The starting design is a nanobody that sits against a PEP-utilising enzyme mobile domain-containing protein from an Acidimicrobiia bacterium, with CDR3 lying across loops and strands and CDR2 against a helical patch. The structures and effects described here are model predictions, plausible but untested.

Target sequence: MTRIGGQGAAPGLAEGEACVLVGEGIPDAVPDKAIVVVKVLHPYLAPLLLRAGGVVVETGGLLQHAVILAREFGIPAVVGVVDATQRIASGAIVRIDGDTGSVLVAGQ

Starting nanobody, numbered sequentially: QVQLVESGGGLVQAGGSLRLSCAASGSISGIRAMGWYRQAPGKERELVAAIVGESLPVYADSVKGRFTISRDNAKNTVYLQMNSLKPEDTAVYYCNFMRRYLEGGWPKRIDYWGKGTPVTVSS

The predicted pose of the binder on its target:
Amino acid sequence: MTRIGGQGAAPGLAEGEACVLVGEGIPDAVPDKAIVVVKVLHPYLAPLLLRAGGVVVETGGLLQHAVILAREFGIPAVVGVVDATQRIASGAIVRIDGDTGSVLVAGQ
Amino acid sequence: QVQLVESGGGLVQAGGSLRLSCAASGSISGIRAMGWYRQAPGKERELVAAIVGESLPVYADSVKGRFTISRDNAKNTVYLQMNSLKPEDTAVYYCNFMRRYLEGGWPKRIDYWGKGTPVTVSS
Repeated sequence: MTRIGGQGAAPGLAEGEACVLVGEGIPDAVPDKAIVVVKVLHPYLAPLLLRAGGVVVETGGLLQHAVILAREFGIPAVVGVVDATQRIASGAIVRIDGDTGSVLVAGQ
Repeated sequence: QVQLVESGGGLVQAGGSLRLSCAASGSISGIRAMGWYRQAPGKERELVAAIVGESLPVYADSVKGRFTISRDNAKNTVYLQMNSLKPEDTAVYYCNFMRRYLEGGWPKRIDYWGKGTPVTVSS
């Protein structure tokens, strides 16, 4: 169990399989209710949020595009999670708290 | 119980246009997205377009610039204007309304699906 911190950006609790996205493009498969983990949430990734259970973003700040999208899609989000894409492996079970900024990573 | 009724599908020649409509029967609280998915034979159902929240459109890359999604909030109706149709747009098009809400802090999701309306684009 690894505890990582960030800033709560969109309310709620989420738990799911991490889908870590580095580089460009949309992955072929995204697990239903996945926790999408990115450095920056580029607008072209917005369709993935229809399936996502939550979002973890390395870039901080509550006025960024990622926070706006997470709130519009109604999914929990934590931002400002330093090195999240390097610290979380795709497929790991992650629990996030969008109110407190808590990110918990199981079994890495 | 909520039912989604699709209309507007059919056969059209390549380059042509169709307009799909989908209306919900009954009242649905907490609708986060309204939109359209499609499924061609032998393929998985894929997103075509959705309106998230009140006015945020989301499109699959394959339809950007050709399809326009819109909604009428007063009638719980979503529309898909399909222009410049190509044979690869041939599929059954399904209307989807997605409800999302927090229950005890946990997100819950309910999807409502229409029965599908076939669209065939001939060359």

In the binder's CDR3, Arg100, Gly105 and Arg109 hydrogen-bond to the target's backbone, Trp106 lies across its strands, and Pro107 meets target Pro76. Binder Arg32 and Val52 flank target Phe73, while binder Leu47 and Val58 rest on target Pro47. Each variant is compared with its parent, the best design so far, and all changes are in the binder.

The first variant is V52A+Y59H+G104P. Val52 rests on target Glu72 and Phe73, while Tyr59 and Gly104 only graze the target. Predicted affinity falls. Pro104 reaches target Asp99, but Ala52 loses target Glu72, and binder Arg100 loses its bond to target Phe73. These losses may outweigh the added packing.

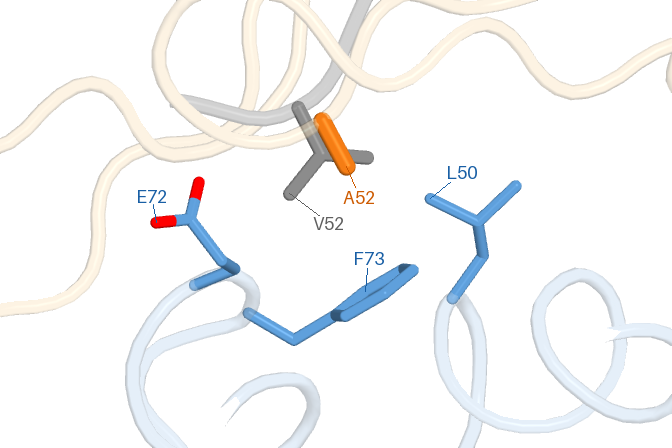
V52A near target Glu72 and Phe73, with the old side chain gray, the new one orange and target residues blue. Each close-up shows one of several predicted models, with close polar atoms joined by dashes; the text goes by what most predictions agree on, which may be fewer bonds.

In I28L+R32Y+V58I, Ile28 has no steady partner, Arg32 lies against target Phe73 and Gly74, and Val58 meets target Pro47. The combination is expected to reduce affinity. Tyr32 makes only glancing contact, and backbone bonds from binder Arg100 to target Ala52 and from binder Gly105 to target Leu13 disappear, suggesting a less well seated CDR3.

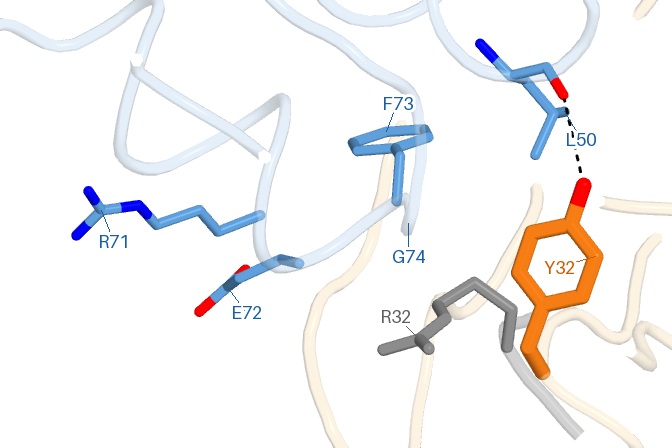
R32Y beside target Phe73 and Gly74.

S29F+R32N+G105K replaces Arg32 differently, along with Ser29, which has no steady contact, and Gly105, whose backbone bonds to that of target Leu13. Predicted affinity rises, and this becomes the parent. Asn32 hydrogen-bonds to the backbone of target Glu72, Lys105 keeps its bond and adds packing, and binder Arg100 gains bonds to the backbone of target Leu49 and Leu50. Phe29 stays clear. The compact amide may let Arg100 settle better, though no change can be credited alone.

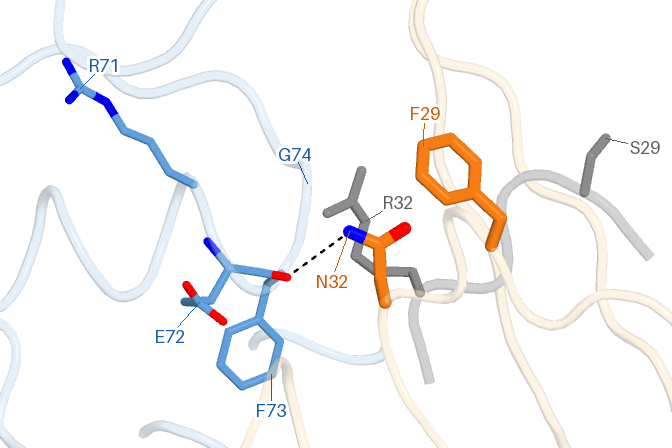
R32N and S29F, with target Arg71 through Gly74.

A33G+L102T+W106L trims Ala33, which grazes target Leu50; Leu102, which covers target Pro11 and Gly12; and Trp106, which covers target Leu13 and Ala14. Affinity is predicted to fall. Gly33 and Thr102 make no steady contact, and Leu106 reaches only target Leu13. Less nonpolar surface is probably buried.

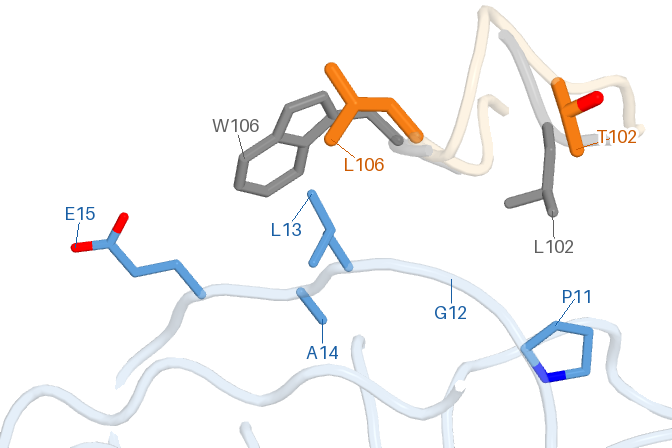
W106L and L102T along target Pro11 through Glu15.

Next comes G53E+R100K+R109G. Binder Gly53 skims target Glu72, Arg100 bonds to the backbone of target Leu49, Leu50, Ala52 and Phe73, and Arg109 to that of target Leu50. Predicted affinity falls sharply, and the binder cannot be placed reliably. Arginine's flat guanidinium can bridge backbone carbonyls in a way lysine may not reproduce, but there are no dependable contacts to confirm this.

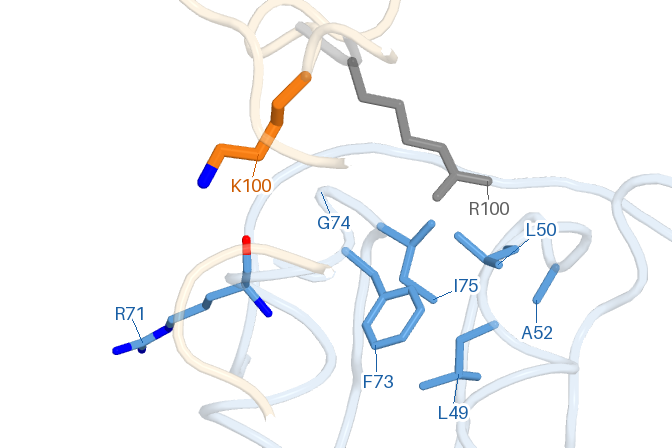
R100K laid onto the parent's pose, near target Leu49, Leu50, Ala52 and Phe73.

V52M+G53M+L102H alters the CDR2 pair beside target Glu72 and the leucine over target Pro11 and Gly12. This is expected to reduce affinity greatly. CDR2 gains hydrogen bonds to target Glu72, but His102 hardly touches the target, and binder Arg100 lets go of target Leu49 and Leu50. The CDR2 gains may come at CDR3's expense.

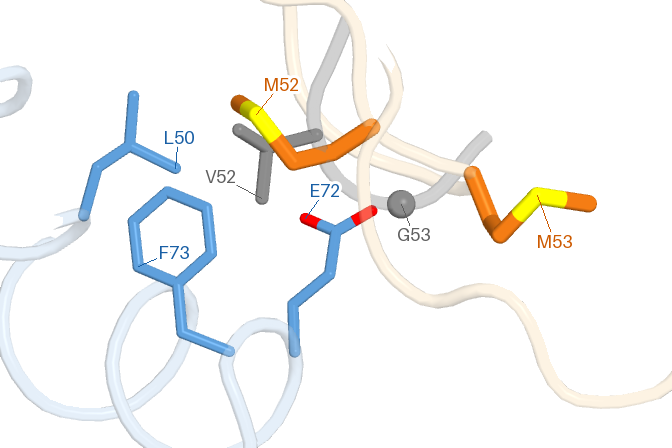
V52M and G53M beside target Glu72 and Phe73.

N32Y+A50V+V52Y enlarges Asn32, bonded to target Glu72; Ala50, just touching target Leu50; and Val52, against target Glu72 and Phe73. A steep fall in predicted affinity follows. Both tyrosines contact target Phe73 and Val50 presses on target Leu50, but binder Leu47 loses that leucine and binder Arg100 loses target Leu49 and Ala52. The added bulk seems to displace existing contacts.

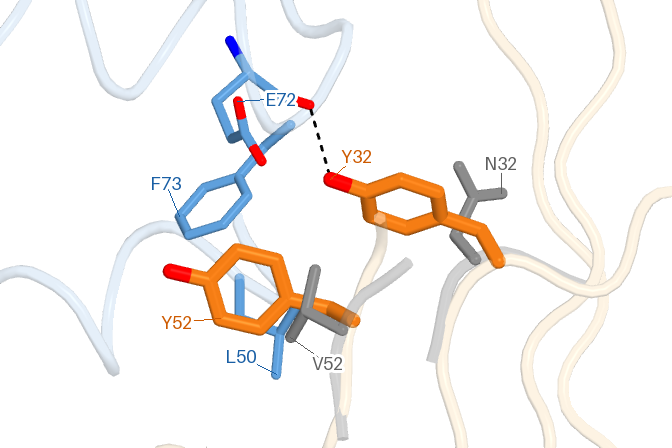
V52Y and N32Y near target Glu72 and Phe73, with the parent laid onto the new pose.

V52Y+L102F+P107I revisits Val52 at target Phe73 and Leu102 at target Pro11 and Gly12, adding Pro107, which meets target Pro76. Predicted affinity is about unchanged, so the parent stays. Phe102 preserves the packing, and Tyr52 and Ile107 bond to the backbone of target Phe73 and Leu13, respectively. Hydrogen bonds lost by binder Asn32 and Arg109 may offset those gains. Tyr52 is thus tolerable in some company.

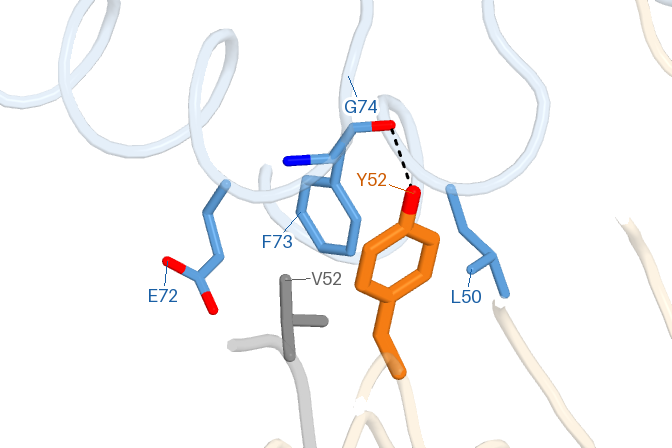
V52Y with target Leu50, Glu72, Phe73 and Gly74.

R100K+L102I+W106Y makes conservative changes to the backbone-binding arginine and the residues covering target Pro11 through Ala14. Predicted affinity drops steeply. Lys100 merely touches target Gly74, Ile102 loses steady contact, and Tyr106 keeps only target Leu13. A new salt bridge from binder Asp111 to target Arg51 apparently cannot compensate. Side chains of similar chemistry can still differ in fit.

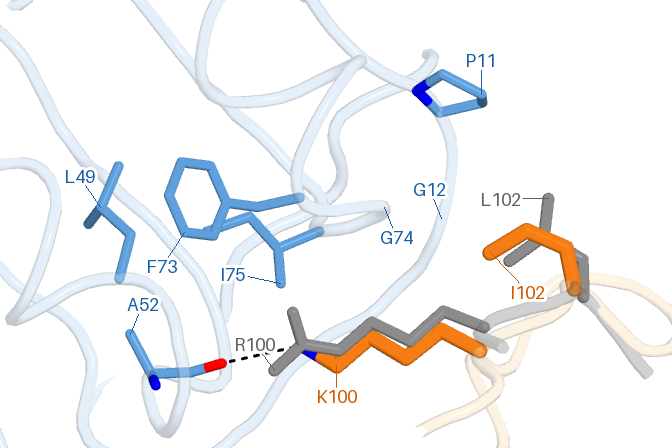
R100K and L102I, with target Pro11, Gly12, Ala52 and Gly74.

In A50S+G53L+L102V, the original alanine and glycine brush target Leu50 and Glu72, respectively, and the leucine covers target Pro11 and Gly12. The changes are expected to reduce affinity severely, and no reliable pose emerges. Crowding at binder position 53 and shorter reach at 102 are possible causes, without contacts to support either.

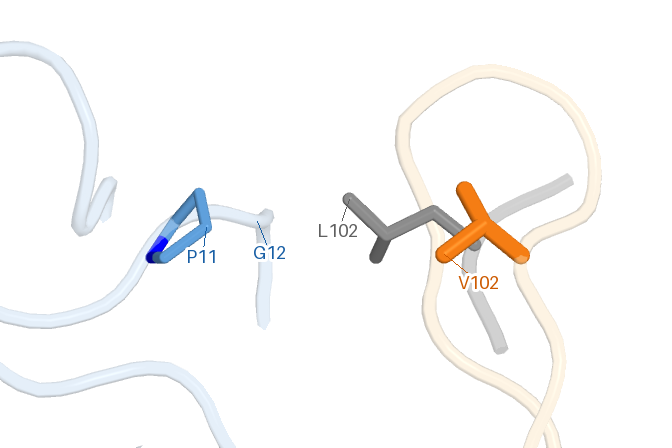
L102V beside target Pro11 and Gly12.

Y59W+M98W+R109V replaces Tyr59, barely at target Pro47; Met98, barely at target Leu50 and Phe73; and Arg109, bonded to target Leu50. Predicted affinity falls far below the parent's. Trp98 leans on target Leu50, but Val109 has no steady partner, and binder Asn32 and Arg100 lose hydrogen bonds. Removing the arginine while adding bulk may disturb this polar network.

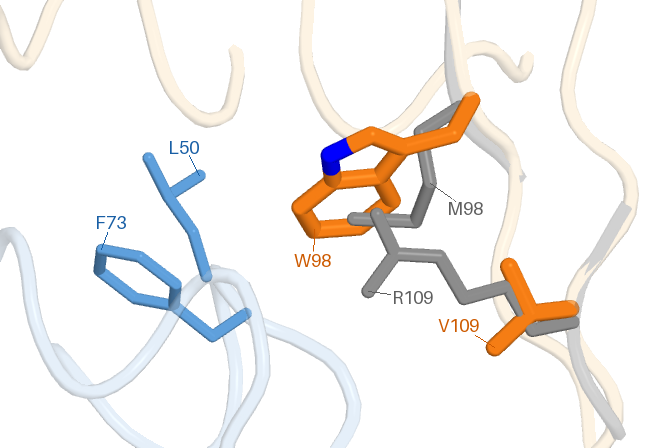
M98W and R109V near target Leu50 and Phe73.

P57L+K105G+P107L involves Pro57, which has no steady contact, Lys105 on target Leu13, and Pro107 on target Pro76. It is expected to enhance affinity and becomes the parent. Leu107 bonds backbone to backbone with target Leu13 and nestles against target Gly53, Ile75 and Pro76. The restored Gly105 keeps its bond, Leu57 stays clear, and binder Arg109 gains a salt bridge to target Asp32. Unlike proline, leucine has a backbone NH to donate, which together with its wider packing plausibly contributes.

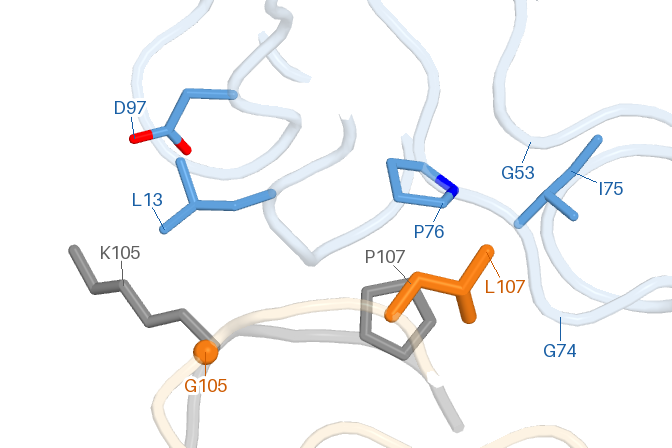
P107L and K105G, with target Leu13, Gly53, Ile75 and Pro76.

A33S+L107N+K108R changes that leucine, along with Ala33, which skims target Leu50, and Lys108, which has no steady partner. Predicted affinity holds about level, and the parent is kept. Asn107 retains the bond to target Leu13 and contact with target Pro76, and adds a bond to the backbone of target Gly74. This may make up for packing lost here and at binder Leu102.

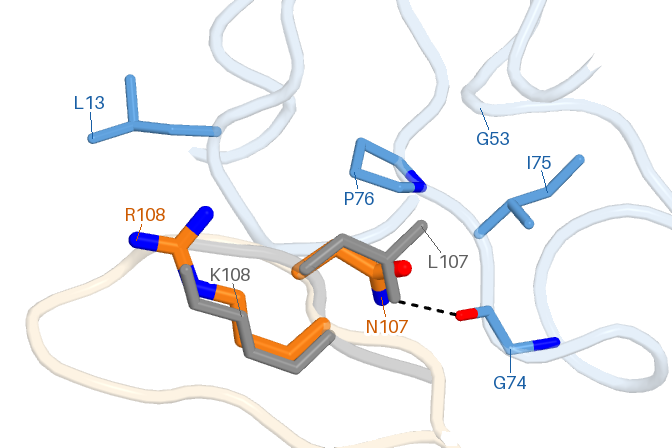
L107N and K108R, with target Leu13, Gly74 and Pro76.

In L56E+V58F+G105I, Leu56 rests on target Phe73, Val58 rests on target Pro47, and Gly105 bonds to target Leu13. Predicted affinity plunges, leaving no trustworthy pose to explain why. Charge or bulk against the nonpolar helical patch could be responsible, as could branching near the backbone at binder position 105, where lysine is tolerated.

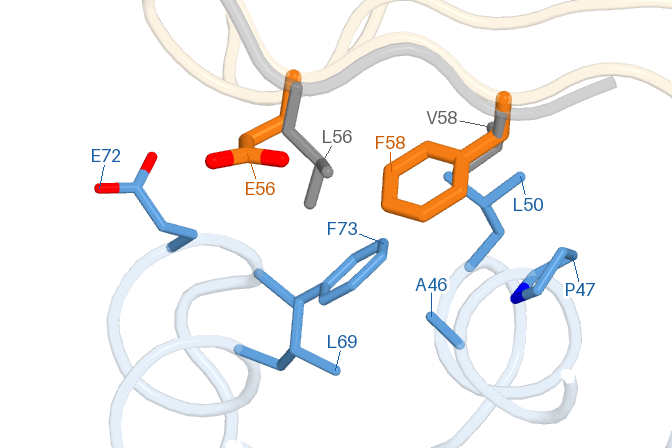
V58F and L56E near target Pro47, Leu50 and Phe73.

A50V+R100L+L107F replaces the alanine near target Leu50, the backbone-binding arginine, and the leucine against target Gly53, Ile75 and Pro76. A large reduction in affinity is expected, and the binder's placement is uncertain. A leucine side chain cannot supply arginine's hydrogen bonds, a likely cost, although the other changes may add crowding.

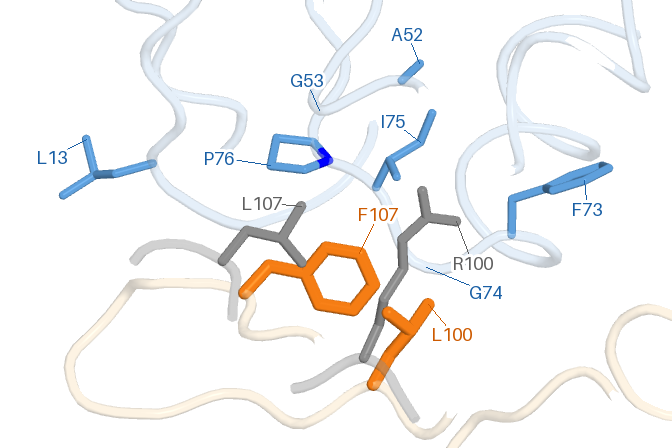
L107F and R100L laid onto the parent's pose, near target Ala52, Ile75 and Pro76.

N32Y+R100K+W106F changes the same arginine, plus Asn32, which in this parent only grazes target Gly74, and Trp106, which covers target Leu13, Ala14 and Arg95. Predicted affinity falls sharply. Tyr32 bonds to the backbone of target Glu72 and Phe73, but Lys100 holds only target Phe73, Phe106 loses target Arg95, and binder Leu102 loses its packing. Gains in CDR1 seem unable to offset a loosened CDR3.

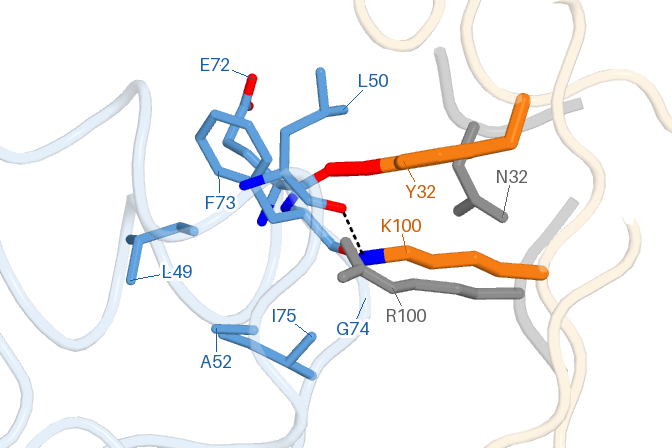
R100K and N32Y, with target Leu49, Leu50, Glu72 and Phe73.

The best design overall carries S29F+R32N+P57L+P107L. Its modelled interface is confident, and its predicted affinity is far above the starting design's.

Final sequence: QVQLVESGGGLVQAGGSLRLSCAASGSIFGINAMGWYRQAPGKERELVAAIVGESLLVYADSVKGRFTISRDNAKNTVYLQMNSLKPEDTAVYYCNFMRRYLEGGWLKRIDYWGKGTPVTVSS

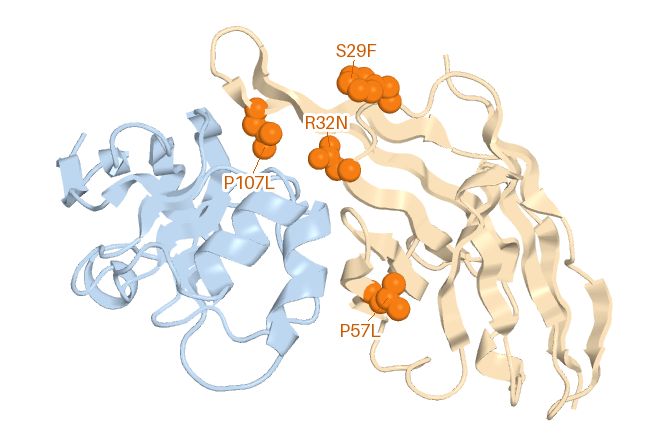
The final complex, with the target pale blue, the binder pale orange and side chains that differ from the start as orange spheres.

The predictions favor a binder that hydrogen-bonds to this target's exposed backbone and covers the nonpolar surface around it, though the grouped changes leave each position's role an inference. At the centre is binder Arg100, reaching the backbone of target Leu49, Leu50, Ala52 and Phe73, supported by binder Arg109 at target Leu50 and Asp32. Every variant replacing either arginine has much lower predicted affinity.

Elsewhere in CDR3, they favor leucine or phenylalanine at 102, tryptophan at 106, and glycine or lysine at 105. Position 107 suits leucine or asparagine, with a backbone NH free to pair with target Leu13. Against the helical patch, the predictions favor moderate nonpolar side chains at binder positions 47, 52, 56 and 58, with asparagine nearby at 32 and the small binder Ala50 and Gly53 left in place. They disfavor lysine at 100, tyrosine at 32, smaller side chains at 106, and bulk that adds contacts elsewhere while loosening CDR3's hold on the target's backbone.